Interviewer: The target is a DUF370 domain-containing protein from Chloroflexota: MATEFLHVGFSGYVDANSIVAILSPDSAPVRRMIREAEGQNRVVNMTYGRKTKAVIVHSTNHITLVALQPETIVNRWRSQRAEGLASE

The starting antibody Fv, numbered sequentially along each chain, is: VH: QVQLVQSGAEVKKPGASVKVSCKASGYTLKHSEIHWVRQAPGQRLEWMGWINTILNLTKYSQKFQGRVTITRDTSASTAYMELSSLRSEDTAVYYCAGVSLGFSRGDYLVYWGQGTLVTVSS VL: DIQMTQSPSTLSASVGDRVTITCRASQSISNELAWYQQKPGKAPKLLIYDASKLQSGVPSRFSGSGSGTEFTLTISSLQPDDFATYYCQQEDSLTATFGQGTKVEIK

This is the structural model for those sequences.
Amino acid sequence: MATEFLHVGFSGYVDANSIVAILSPDSAPVRRMIREAEGQNRVVNMTYGRKTKAVIVHSTNHITLVALQPETIVNRWRSQRAEGLASE
Amino acid sequence: QVQLVQSGAEVKKPGASVKVSCKASGYTLKHSEIHWVRQAPGQRLEWMGWINTILNLTKYSQKFQGRVTITRDTSASTAYMELSSLRSEDTAVYYCAGVSLGFSRGDYLVYWGQGTLVTVSS
Amino acid sequence: DIQMTQSPSTLSASVGDRVTITCRASQSISNELAWYQQKPGKAPKLLIYDASKLQSGVPSRFSGSGSGTEFTLTISSLQPDDFATYYCQQEDSLTATFGQGTKVEIK
Repeated sequence: MATEFLHVGFSGYVDANSIVAILSPDSAPVRRMIREAEGQNRVVNMTYGRKTKAVIVHSTNHITLVALQPETIVNRWRSQRAEGLASE
Repeated sequence: QVQLVQSGAEVKKPGASVKVSCKASGYTLKHSEIHWVRQAPGQRLEWMGWINTILNLTKYSQKFQGRVTITRDTSASTAYMELSSLRSEDTAVYYCAGVSLGFSRGDYLVYWGQGTLVTVSS
Repeated sequence: DIQMTQSPSTLSASVGDRVTITCRASQSISNELAWYQQKPGKAPKLLIYDASKLQSGVPSRFSGSGSGTEFTLTISSLQPDDFATYYCQQEDSLTATFGQGTKVEIK
């Protein structure tokens, strides 16, 4: 399976094929998830000092914190897939 | 729609273990936070712990640390709570309760199982 | 764990009364507090989340207020269906803890 990277703001890229879920940190359960994952060293912070707006859950069982809204990430992912299919 | 259905009542002797199941229907447990809460007869709700089913993360109440284990089987849409070294004080109704992990504000539903009576007697 | 203390433990009231229940947290939990109603033999039912937001399907006579360490559940005009035990729960920390409950009884 070819690795495809998804831009998640600033200099941040993640493996698009590893994404299991994209969550908002605006809820207590997701904030608890972030805090517990930090305690287990399972967090990659790609906010570059900005407020966390989305949490990407990876199939590797770690999470990435990003400063883009969940909808923005999903729209970029859709656009990237559409471009890839069209170029084939 | 969404239901949490728990396993049936259990009678146990002191020193034994009990494992209560909590099966979700109407959605998958893949993206949930599941809590276990107990209530002894005539007593208050007592939080035992939670599991985040997407990352398999758990957190337990200090009171139950070392005796409680919360697990999940996402393929069976089922969470489990196991309590070991049972005492008569552990006689209670045990509830599972869940909330979905969404990516947008306002889409949370809190679902409760029907409760499972565990009686610990000699 | 964050300790949650409710008052009063028991409250006698009549239909039509305004009922106020308070909940205090041992440390600030911002607005991360829920209120539940429980009737005998039944699982708890969520009433209020995030301190003041009314859960879908809950009558508008229920309201919540507060932030930080002190929170209030108010029933503006008590109805027969409202005689029950009420619990607060903090949602902010890694652990989730309940208050000891407030039983609202018929006077």

Designer: Every structure and effect discussed here is computed, not measured.

Interviewer: Is binding better after heavy I54L + heavy R105P + light A96L, or not?

Designer: Better, by prediction, so this becomes the template. Light L96 in CDR-L3 reaches target R32, which alanine did not, and light E91 and L94 gain contacts with that arginine too. Heavy 54 still rests on target V57, and heavy 105 stays uninvolved. Enclosing R32 may help, but no substitution is isolated.

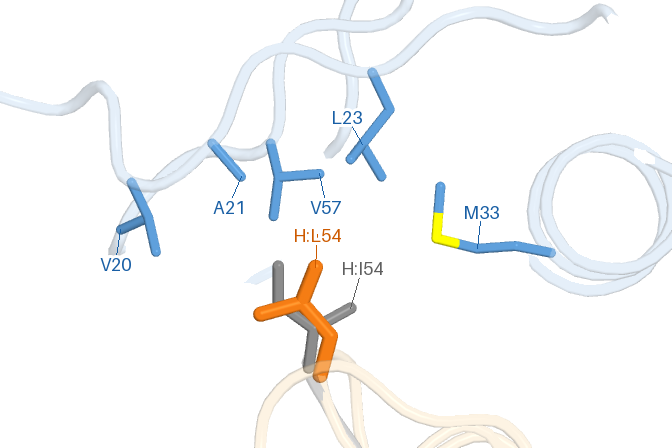
Heavy I54L near target V20, A21 and V57, with old side chains gray, new ones orange and the target blue. The close-ups each come from a single predicted structure, whose polar contacts are dashed; the text goes by what most predictions agree on, which may be fewer bonds.

Interviewer: Tell me what light D92Y does to affinity.

Designer: It raises predicted affinity and joins the template. The aspartate had no steady contact, whereas the tyrosine makes a backbone hydrogen bond with target R35, although light E91 loses its salt bridge to target R32. That bond needs no aromatic ring, so the contacts explain the gain only partly.

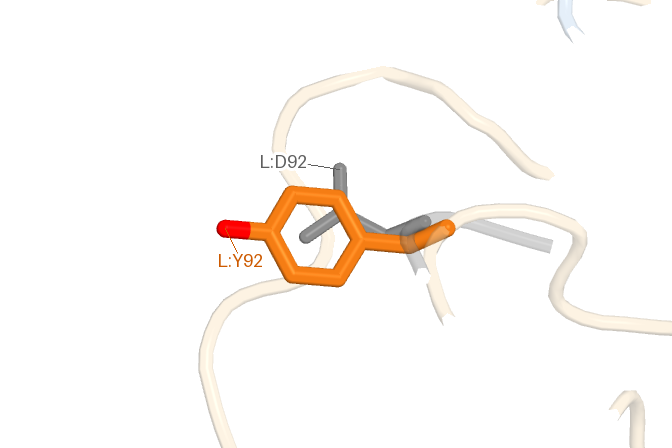
Light D92Y, with no target residue close enough to draw.

Interviewer: Rate heavy K30L + T53S + L55I as positive, negative or null.

Designer: Strongly negative, the prediction says. Heavy L55 in CDR-H2 nestles among target M33, V57, N61 and I63, with a backbone hydrogen bond to R42. Isoleucine loses that bond and only grazes the patch, perhaps because it branches nearer the backbone. Neither other position has a steady contact, making heavy 55 the likeliest cause.

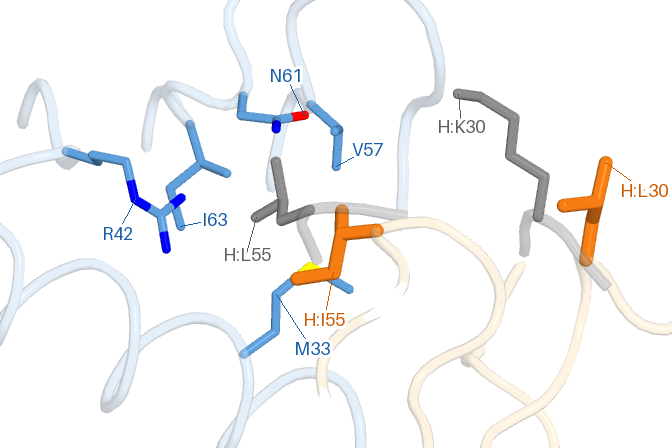
Heavy L55I and K30L, with target M33, R42, V57, N61 and I63.

Interviewer: Does heavy G106N + light Y92D + light L96A improve binding?

Designer: No, predicted binding is worse. Light A96 no longer reaches target R32, and heavy K59 loses its salt bridge to target E36. Light D92 keeps the backbone bond, and heavy 106 stays uninvolved. Two template substitutions are undone together, so the blame cannot be divided.

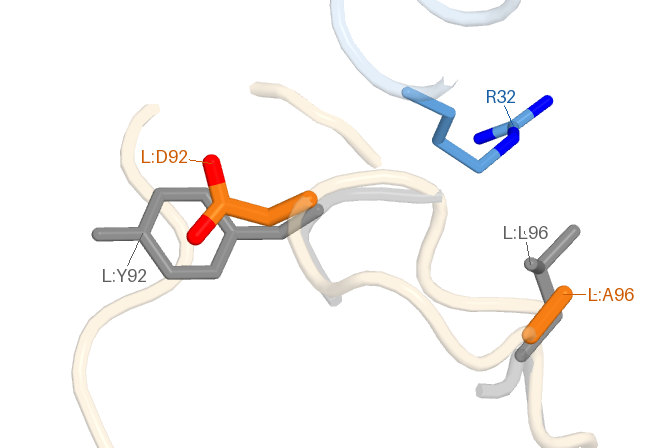
Light Y92D and L96A, with target R32.

Interviewer: What does light Y92E do to affinity?

Designer: It leaves predicted affinity about unchanged, and the template keeps tyrosine. Glutamate retains the backbone bond with target R35 and adds a salt bridge to it. An exposed charge pair may barely repay the cost of shedding water.

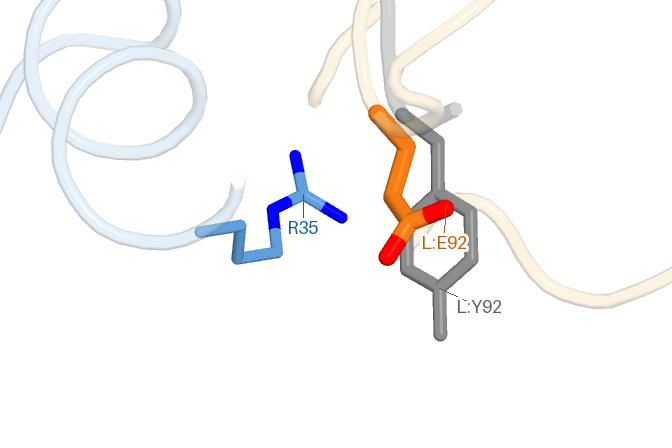
Light Y92E beside target R35.

Interviewer: How do you rate heavy E33L + Y108R?

Designer: Strongly negative in the model, with no reliable placement on the target. Heavy E33 in CDR-H1 lies against target P29 and pairs with R32, a charge leucine cannot match. Heavy Y108 only brushes P29, but arginine there adds positive charge near an already basic helix. Either could hurt.

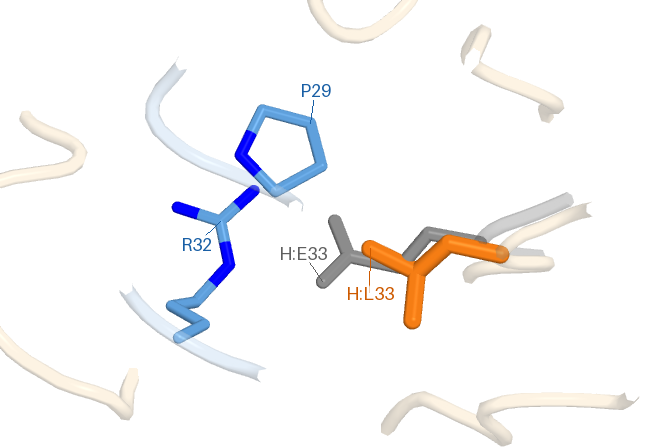
Heavy E33L laid onto the template's pose, with target P29 and R32.

Interviewer: Is binding better with heavy L55S + heavy K59R + light L96G?

Designer: No, it is predicted to be far worse, and the pose is uncertain. Serine and glycine remove the leucines that cover the target's M33 patch and R32, a plausible cause. Arginine preserves the charge heavy K59 offers target E36, though not its geometry.

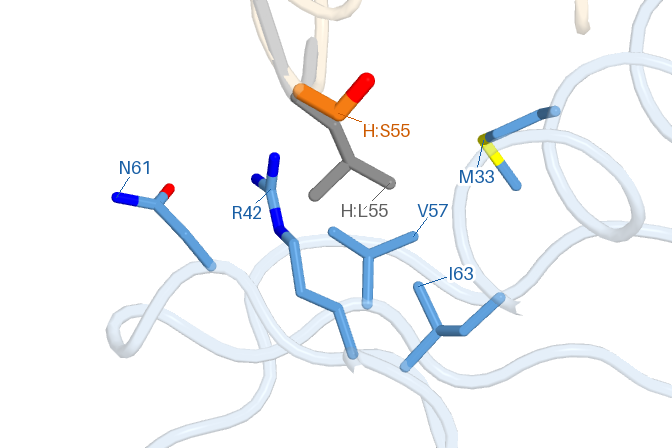
Heavy L55S laid onto the template's pose, with target M33, V57, N61 and I63.

Interviewer: Tell me the effect of heavy E33W + light Y92E + light L94Q.

Designer: Predicted affinity drops sharply, leaving no trustworthy pose. Light Y92E was tolerated alone, so suspicion falls on the others. Tryptophan replaces the acid paired with target R32, and polar glutamine replaces a leucine lying against target R32 and R35.

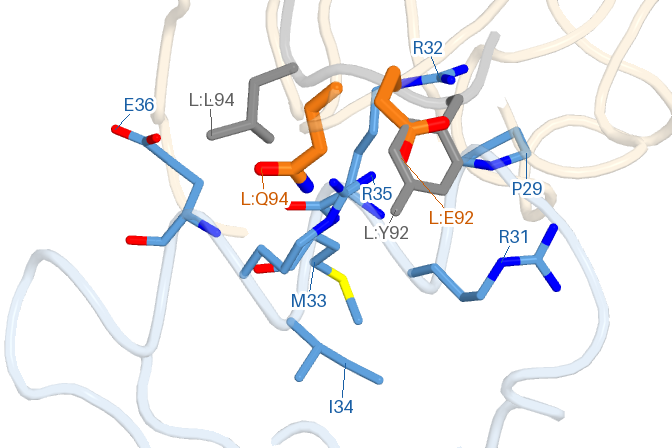
Light L94Q and Y92E laid onto the template's pose, near target R32, R35 and E36.

Interviewer: Positive, negative or null for heavy L55F + heavy L57I + light E32G?

Designer: Negative, as modelled. Heavy F55 covers the same patch as leucine but lacks the bond to target R42. Heavy I57 keeps target E36 while releasing M33 and A37. Light G32 gives up a salt bridge to target R31, which light D50 takes over. The loosened CDR-H2 seems the likelier problem.

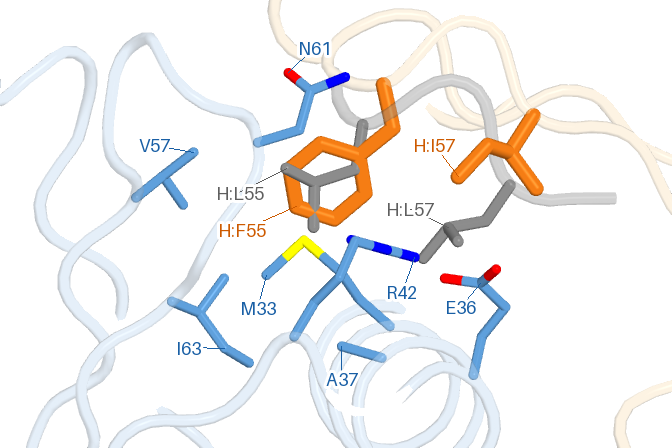
Heavy L55F and L57I, with target M33, E36, A37, R42 and V57.

Interviewer: Is binding better after heavy G102R + light E32V, or not?

Designer: Better, the model says, and both enter the template. Light V32 in CDR-L1 trades the salt bridge to target R31 for glancing contact with A28 and R31. Heavy 102 in CDR-H3 only skims target L23, before and after, but neighbouring heavy L101 gains target V30. That extra hydrophobic contact may help, and the R31 bridge appears dispensable.

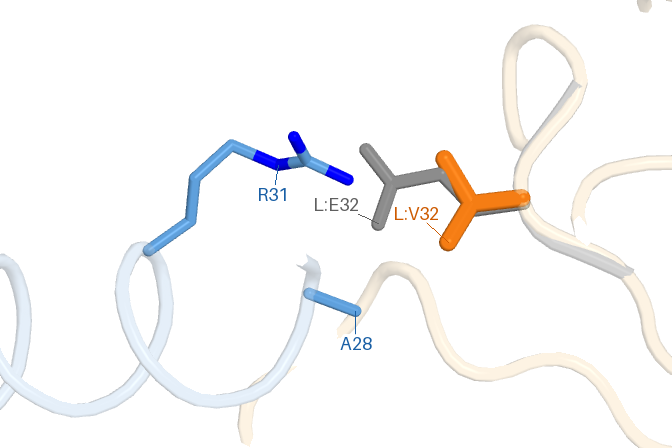
Light E32V beside target A28 and R31.

Interviewer: What do heavy L54F + light L94I do to affinity?

Designer: They lower predicted affinity greatly. Heavy F54 adds target V20 and A21 to its V57 contact, but heavy L57 loses target M33, and light 94 shifts from target R32 to R35. Wider coverage of the strands apparently cannot offset a looser hold on the helix.

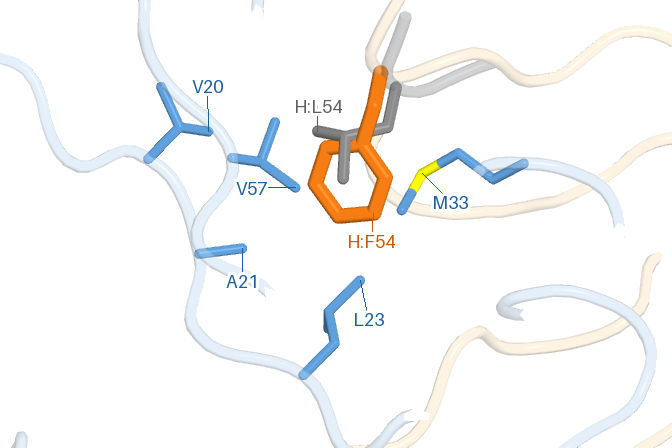
Heavy L54F near target V20, A21, L23, M33 and V57.

Interviewer: Rate heavy N52E + heavy V99M + light E91D.

Designer: Strongly negative by prediction, with no dependable pose. In the template, heavy N52 touches target M33, heavy V99 touches target P29, and light E91 has a backbone bond with target R32. Charge beside methionine, added bulk beside proline or a shorter acid could each disturb the fit.

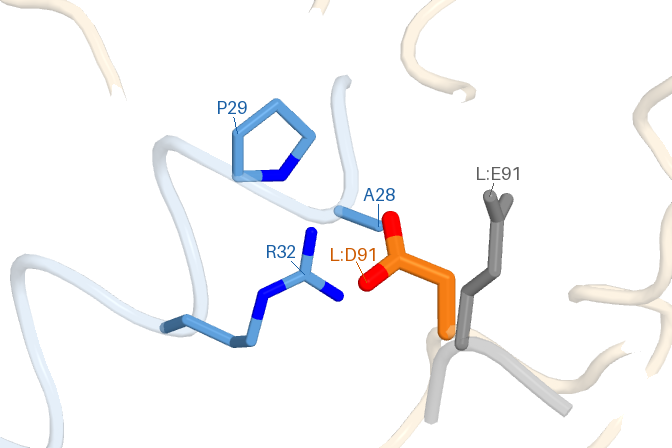
Light E91D laid onto the template's pose, with target A28, P29 and R32.

Interviewer: Does light E91Y + Y92W + L96D give better binding?

Designer: No, far worse is the prediction, and the complex is not confidently placed. Larger rings at light 91 and 92 may disturb the backbone bonds with target R32 and R35. Aspartate at light 96 could attract R32, but removes the leucine lying against it.

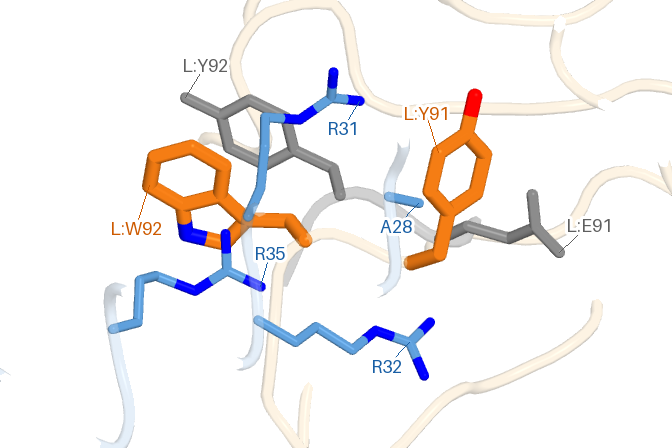
Light E91Y and Y92W, with target A28, R31, R32 and R35.

Interviewer: Tell me how heavy H35F + L55V affects affinity.

Designer: It lowers predicted affinity steeply. Of leucine's contacts, heavy V55 keeps only target N61, and heavy N52 and L57 both lose target M33. Heavy F35 also drops histidine's faint contact with target R32. Valine seems too short for the patch, though it is not tested alone.

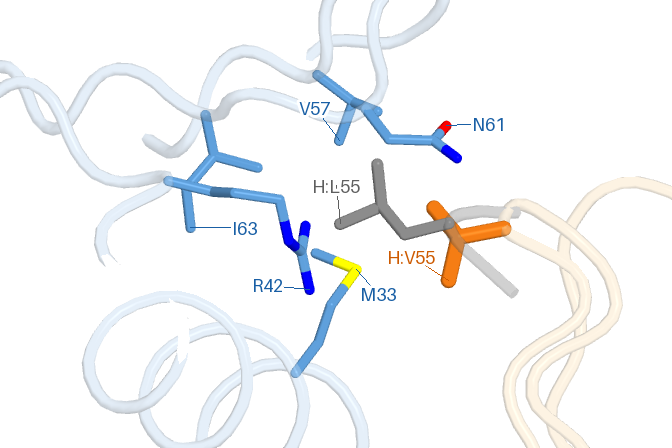
Heavy L55V, with target M33, R42, V57, N61 and I63.

Interviewer: How do you rate heavy W50Y + heavy R102V + light L94W?

Designer: Strongly negative, in the model. Heavy Y50 hydrogen-bonds to target E36 but abandons tryptophan's packing against R32, and light W94 also leaves R32 for E36. Heavy V102 has no steady contact, and heavy L55 swaps its bond from target R42 to N61. Uncovering R32 is a plausible cause.

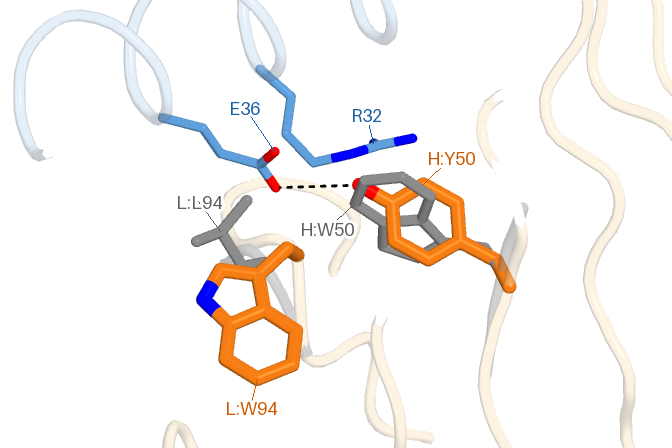
Light L94W and heavy W50Y near target R32 and E36, with the template laid onto the mutant's pose.

Interviewer: Which design is best overall?

Designer: The template carrying heavy I54L + G102R + R105P and light E32V + D92Y + A96L. It is predicted to bind far better than the start, with a confidently modelled interface: VH: QVQLVQSGAEVKKPGASVKVSCKASGYTLKHSEIHWVRQAPGQRLEWMGWINTLLNLTKYSQKFQGRVTITRDTSASTAYMELSSLRSEDTAVYYCAGVSLRFSPGDYLVYWGQGTLVTVSS VL: DIQMTQSPSTLSASVGDRVTITCRASQSISNVLAWYQQKPGKAPKLLIYDASKLQSGVPSRFSGSGSGTEFTLTISSLQPDDFATYYCQQEYSLTLTFGQGTKVEIK

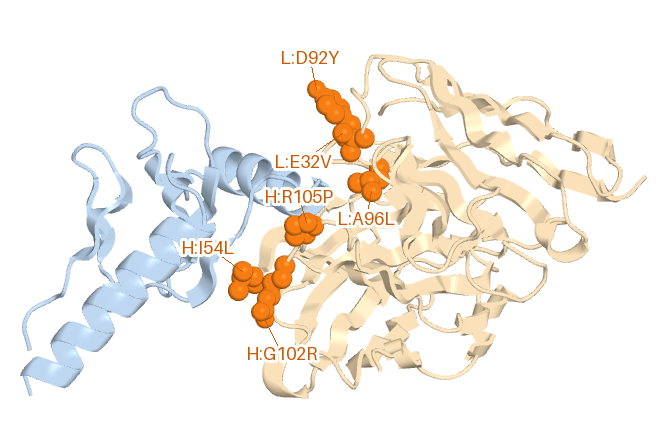
The final complex, target pale blue and binder pale orange, with side chains that differ from the start as orange spheres.

Interviewer: What does this target want from a binder?

Designer: The predictions favor enclosing target R32, with an acid at heavy 33, tryptophan at heavy 50, leucines at light 94 and 96, and a backbone bond from light E91. They also favor leucines at heavy 54, 55 and 57 over the largely hydrophobic surface around target M33 and V57. Heavy V99 and L101 cover target P29, heavy K59 pairs with target E36, and light 92 accepts tyrosine or glutamate.

They argue against mutants that uncover R32, remove its partner acid, or replace heavy L55 with smaller, beta-branched or aromatic residues, although those substitutions always came with others. Salt bridges to target R31 and R35 appear optional, so close packing looks more valuable than pairing every charge.